# A nanobody against the UPF0102 protein E6H06_13790

Let's begin on the surface that the binder covers: a patch of beta strands, rich in hydrophobic side chains, that runs into a C-terminal tail of acidic and nonpolar residues. It belongs to our target, the UPF0102 protein E6H06_13790 from Bacteroidota.

Here is the target: MASHNQLGKEAEQMAVNYLVEKGYEILHCNWRYSRYEIDIIGKKNNLLRIIEVKSLKTSDLRYPEESVTRKKFRFLLKAADEFLFQNQQYRHVQFDILSIVLHPEKEPEYFLIEDVFL

And here is the starting nanobody: QVQLVESGGGMVQPGGSLRLSCAASGFTFNIGIMHWVRRAPGKGPEWVSTIVGFVDLIYYADSVKGRFTISRDNAKNTLYLQMNSLKPEDTALYYCAKSEYYSGRGEIPADYWGQGTQVTVSS

Numbering runs sequentially along each chain, without an antibody scheme. The binder's CDR1 and CDR2 lie over target F111 and I113, while CDR3 pairs its backbone with target L112 and E114.

All structures and outcomes here are computed, with each edit's effect inferred from a predicted interface rather than measured. Each trial is compared with the best design so far, which we call the parent sequence.

## Trial 1: E100K

We start in CDR3, where E100 hydrogen-bonds to target L112, backbone to backbone. E100K, compared with the parent sequence, produces looser predicted binding, so E100 stays. The variant cannot be placed reliably on the target. Lysine has the same backbone groups, so that bond alone doesn't explain the loss.

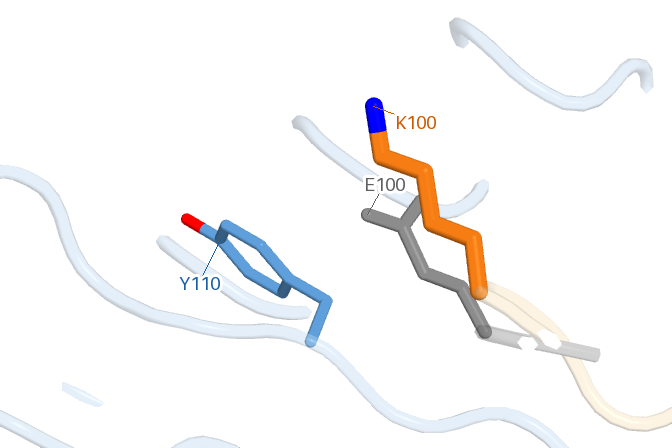
E100K laid onto the parent sequence's pose near target Y110, with the old side chain gray, the new one orange and the target blue. Only one of the repeated predictions is pictured each time, with dashes for its possible hydrogen bonds; only those that persist from model to model count as bonds in the text.

## Trial 2: Y102F

Binder Y102 pairs with the backbone of target L112 and E114 and rests against I113. Introduced into this binder, Y102F is a predicted improvement for binding, and we carry it forward. Phenylalanine keeps all those contacts. The hydroxyl seems dispensable, and a less polar ring may better suit a hydrophobic neighbour like I113.

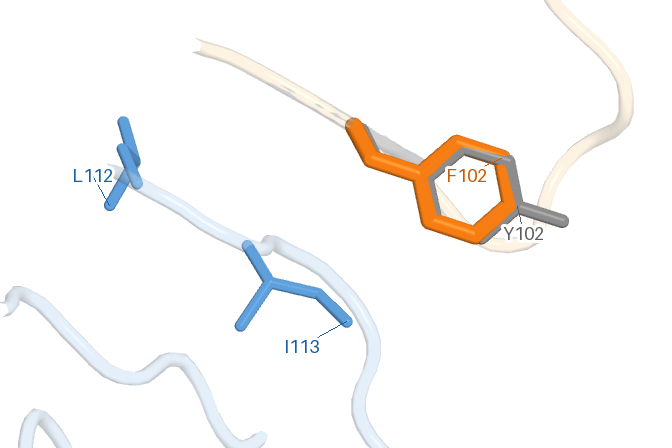
Y102F beside target L112 and I113.

## Trial 3: Y59F

Now take the same chemical change in CDR2, where Y59 lies against target I113 and F117 and hydrogen-bonds to the F117 backbone. The Y59F variant's predicted engagement with the target fades sharply, and we keep tyrosine. No dependable pose emerges. Since only the hydroxyl is removed, its hydrogen bond probably helps anchor the binder to the target's tail.

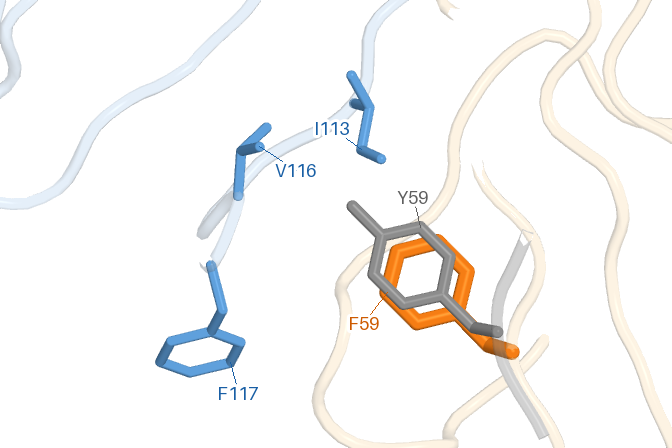
Y59F with target I113, V116 and F117.

## Trial 4: N30W

In CDR1, N30 only grazes target L61. Following N30W, modelled binding is greatly reduced, and the edit is dropped. The variant's placement is uncertain, but perhaps this lightly touching position has no room for a bulky indole ring.

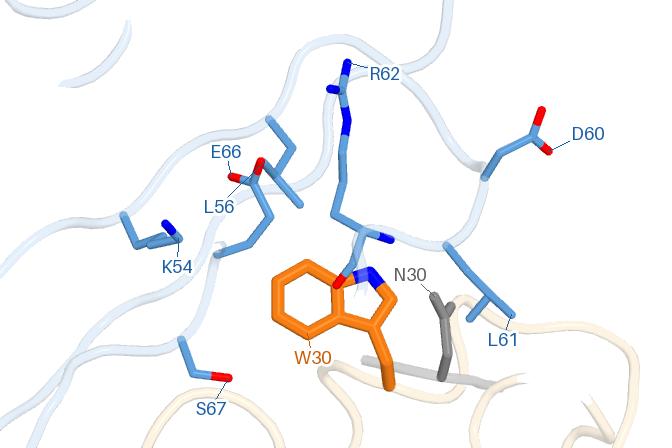
N30W among target residues including L56, L61 and E66.

## Trial 5: V52I

V52 in CDR2 sits against target I113, and isoleucine adds a single carbon. Compared with the parent sequence, V52I gives looser predicted binding, so valine remains. Isoleucine still meets I113, but binder Y59 loses its own contact with that residue. The extra bulk may disturb a snug fit.

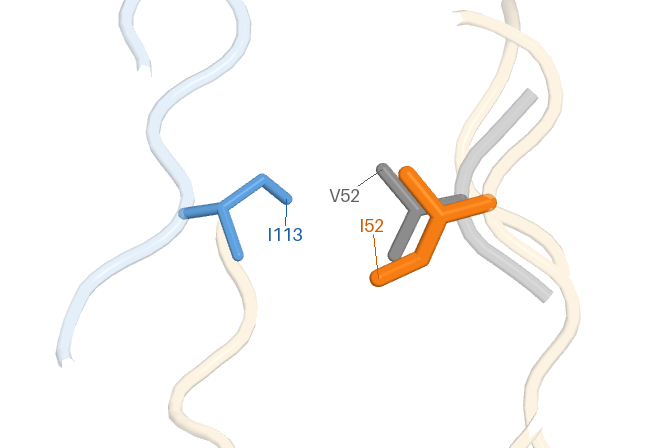
V52I next to target I113.

## Trial 6: Y101R

Back in CDR3, Y101 lies across target L112 and E114 and hydrogen-bonds to the latter. Y101R is a large setback for predicted binding, and we leave it behind. You might expect arginine to pair with the glutamate, but the prediction settles on no clear arrangement. A positive charge apparently cannot replace a ring that covers leucine while offering a polar tip.

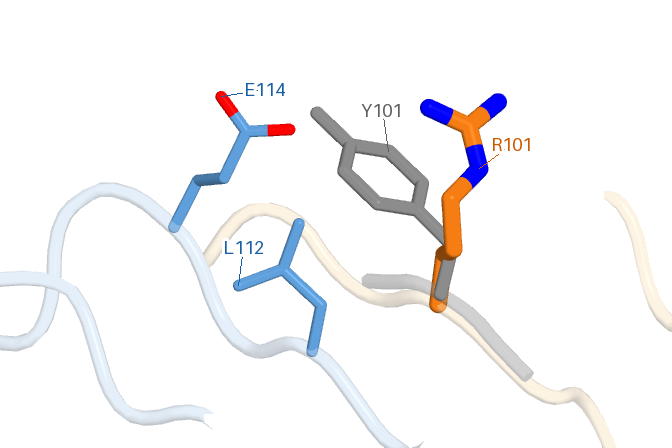
Y101R with target L112 and E114.

## Trial 7: S103Y

In the same loop, S103 just brushes target E114 and D115. With S103Y, engagement is predicted to fade, so serine stays. Tyrosine does make fuller contact with both acidic residues. One possible cost is that its ring screens their charges from water without giving them a compensating partner.

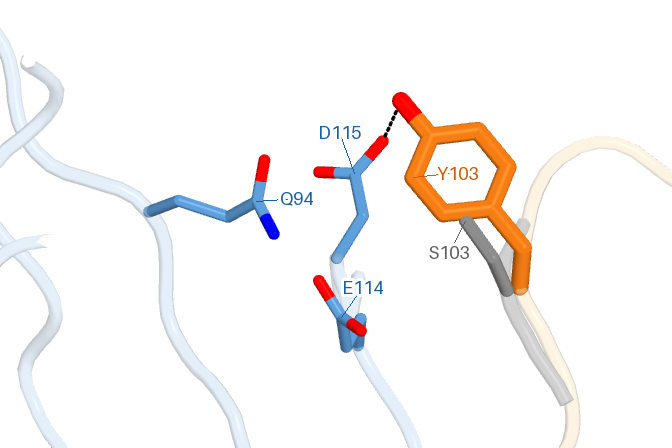
S103Y near target Q94, E114 and D115.

## Trial 8: Y59V

We return to binder Y59, which touches target I113 and F117 and bonds to the F117 backbone. Following Y59V, computed binding is much reduced, and the parent sequence stands. There is no trustworthy pose to inspect. Valine, like phenylalanine, lacks the hydroxyl, and it gives up the ring too, so it probably cannot hold the tail.

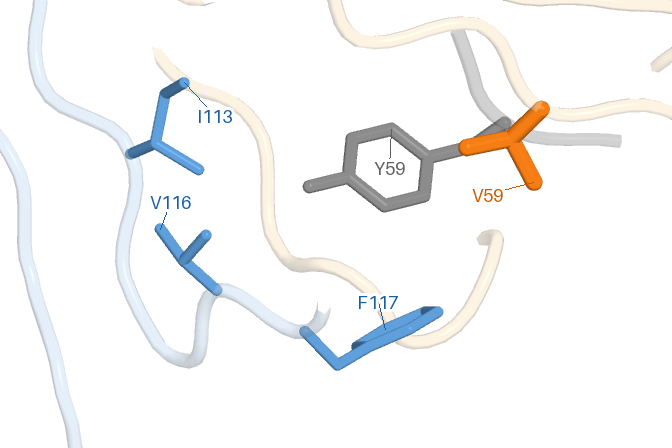
Y59V with target I113, V116 and F117.

## Trial 9: G32T

G32 in CDR1 has no side chain and makes only glancing contact with target F111. Set against the parent sequence, G32T produces tighter predicted binding, and it joins Y102F.

Threonine now presses against F111, and neighbouring binder I33 reaches target I113. Meanwhile, binder T28 loses a hydrogen bond to target E109, binder Y59 leaves I113, and binder E100 comes close to the similarly charged E109. Better filling of the hydrophobic patch plausibly outweighs those costs.

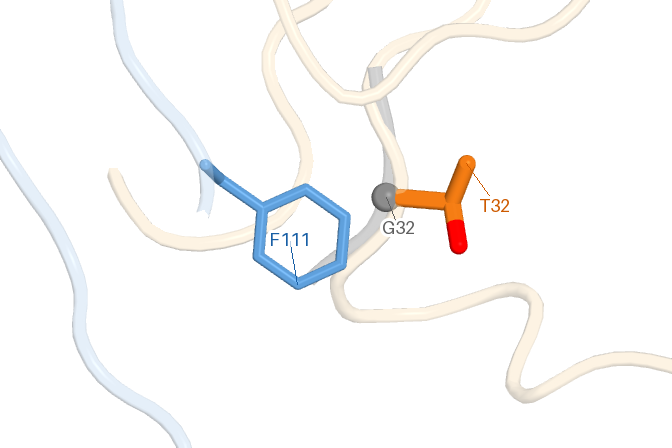
G32T beside target F111.

## Trial 10: V55Q

In this new parent sequence, V55 of CDR2 leans on target K54. The V55Q variant's modelled engagement falls away steeply, so we retain valine. Its position on the target is unresolved. Much of a lysine side chain is hydrocarbon, and a compact nonpolar partner may fit there better than a longer, polar glutamine.

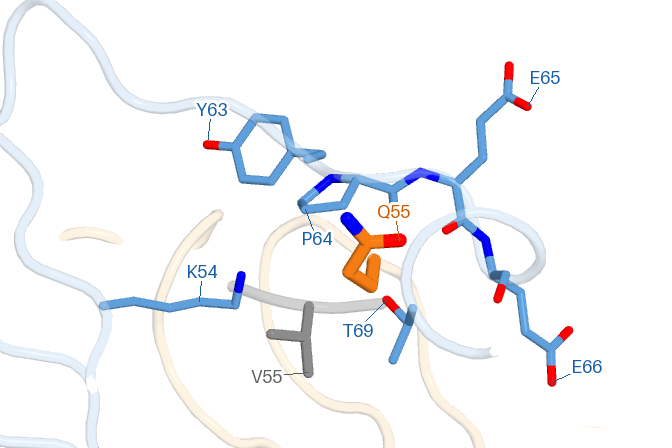
V55Q laid onto the parent sequence's pose, near target residues including K54, Y63 and T69.

## Trial 11: Y59T

Binder Y59 now holds target F117 through both packing and its bond to the backbone. Y59T is a setback for predicted binding and is not kept. Threonine makes no lasting target contact; binder L57 picks up target L118, while binder V55 lets go of target K54. Threonine does have a hydroxyl, but presumably on too short a side chain to reach.

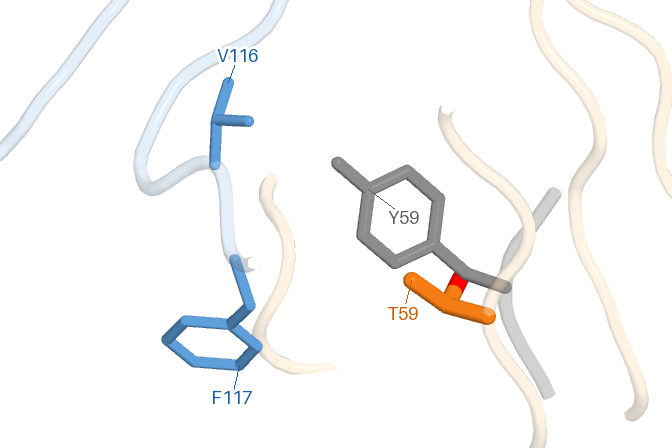
Y59T near target V116 and F117.

## Trial 12: P109D

Binder P109, toward the end of CDR3, has no persistent contact with the target. Following P109D, predicted binding is enhanced, and the edit enters the parent sequence. Aspartate makes no persistent contact either, so the contacts don't explain the gain. Replacing a rigid proline might let the loop settle differently, but that is conjecture.

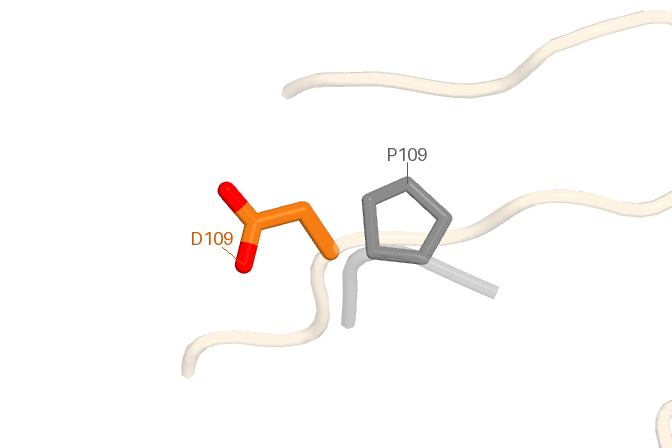
P109D, with no target residue close enough to be drawn.

## Trial 13: G104A

G104 in CDR3 shares a backbone hydrogen bond with target E114. Compared with the parent sequence, G104A produces roughly equivalent predicted binding, so glycine stays. Alanine preserves the bond and touches target F117, while binder N30 gains a hydrogen bond to the backbone of target L61. There seems to be room for a methyl group, though the added contacts bring no clear benefit.

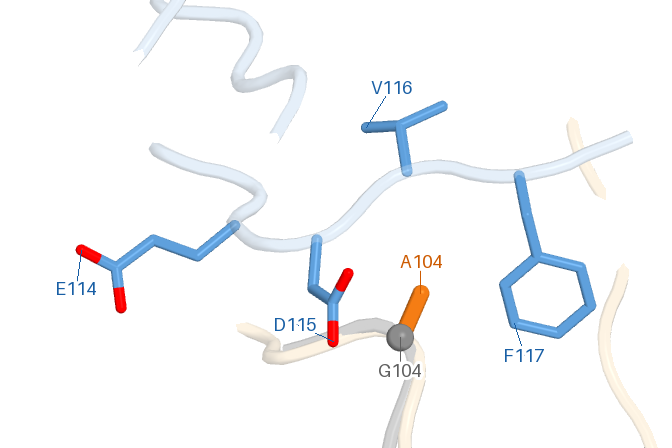
G104A alongside target E114, D115, V116 and F117.

## Trial 14: Y59V

Here Y59V is made on a parent sequence carrying G32T+Y102F+P109D, where Y59 still rests on target F117 and bonds to its backbone. In this binder, the edit is a predicted setback, and tyrosine is retained. Valine finds no stable contact, although binder N30 gains a bond to the target L61 backbone. The penalty is milder than in trial 8, perhaps because the rest of the interface now holds up better.

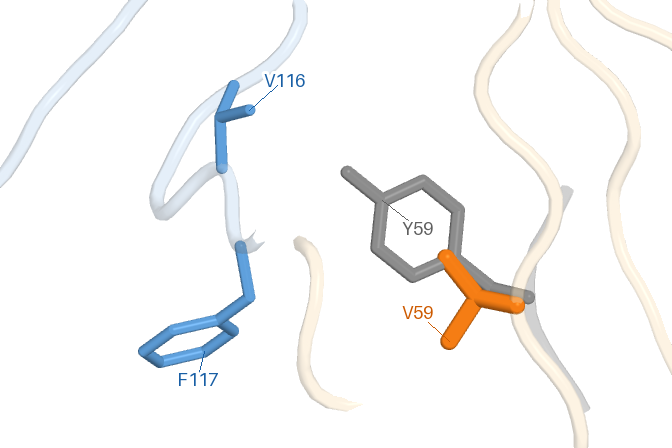
Y59V near target V116 and F117.

## Trial 15: R105E

R105 in CDR3 lies against target D115 and forms a salt bridge with it. The R105E variant's engagement is expected to fade, so we keep arginine. Glutamate puts a negative charge beside D115, and the likely reason for the loss is that attraction has become repulsion.

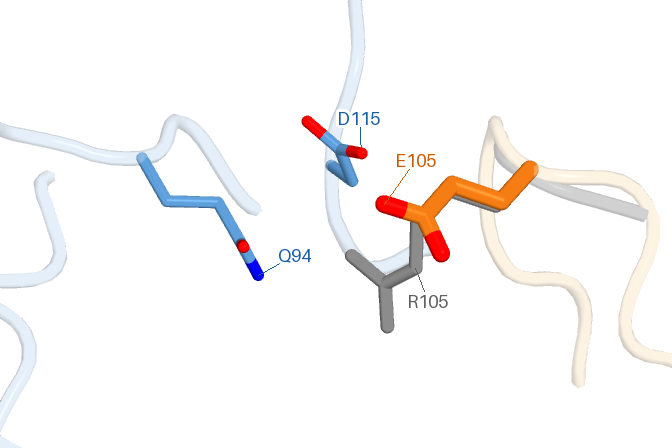
R105E with target Q94 and D115.

## Trial 16: F54W

F54 in CDR2 covers target S99, F111 and I113. Following F54W, modelled binding is essentially unaltered, and phenylalanine remains. Tryptophan meets the same residues, which suggests that either aromatic ring covers this patch adequately.

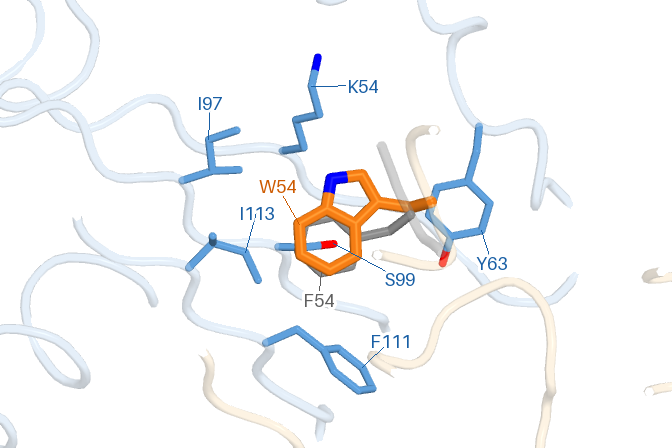
F54W among target residues including S99, F111 and I113.

## G32T+Y102F+P109D, and what this target wants

The best design overall is G32T+Y102F+P109D. Its predicted binding is far better than that of the starting nanobody, and its interface is modelled with moderate confidence.

Here is its sequence: QVQLVESGGGMVQPGGSLRLSCAASGFTFNITIMHWVRRAPGKGPEWVSTIVGFVDLIYYADSVKGRFTISRDNAKNTLYLQMNSLKPEDTALYYCAKSEYFSGRGEIDADYWGQGTQVTVSS

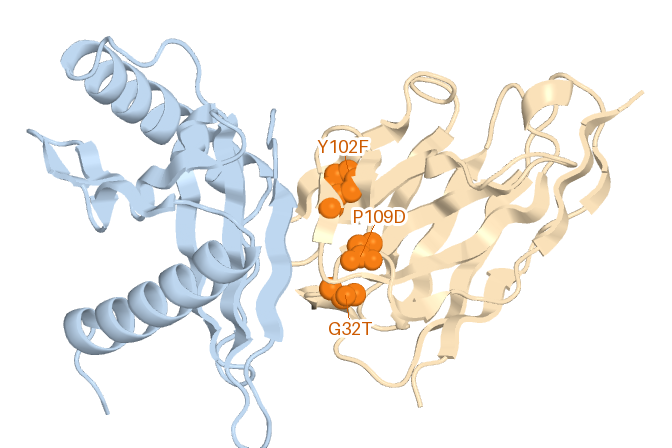
The whole final complex, with the target pale blue, the binder pale orange and the side chains of G32T+Y102F+P109D as orange spheres.

So what should you take away? The predictions favor close, largely nonpolar cover over target F111 and I113, supplied by binder I31, T32, I33, V52 and F54. They prefer threonine to glycine at 32 and valine to isoleucine at 52, and accept phenylalanine or tryptophan at 54. At binder 59 they favor tyrosine over every replacement tried, probably because it alone carries a hydroxyl out to the backbone of target F117.

Along target L112 and E114, they favor a CDR3 that pairs through the backbone at 100, 102 and 104, with tyrosine at 101, phenylalanine at 102 and glycine or alanine at 104. Arginine at 105 complements target D115. Away from direct contact, they prefer aspartate to proline at binder 109, for reasons that remain unclear.

As for what to avoid in the binder, the predictions argue against reversing the charge at 100 or 105, putting large aromatic rings at the lightly touching positions 30 and 103, and trading the packing of V55 or Y101 for a long, flexible polar side chain.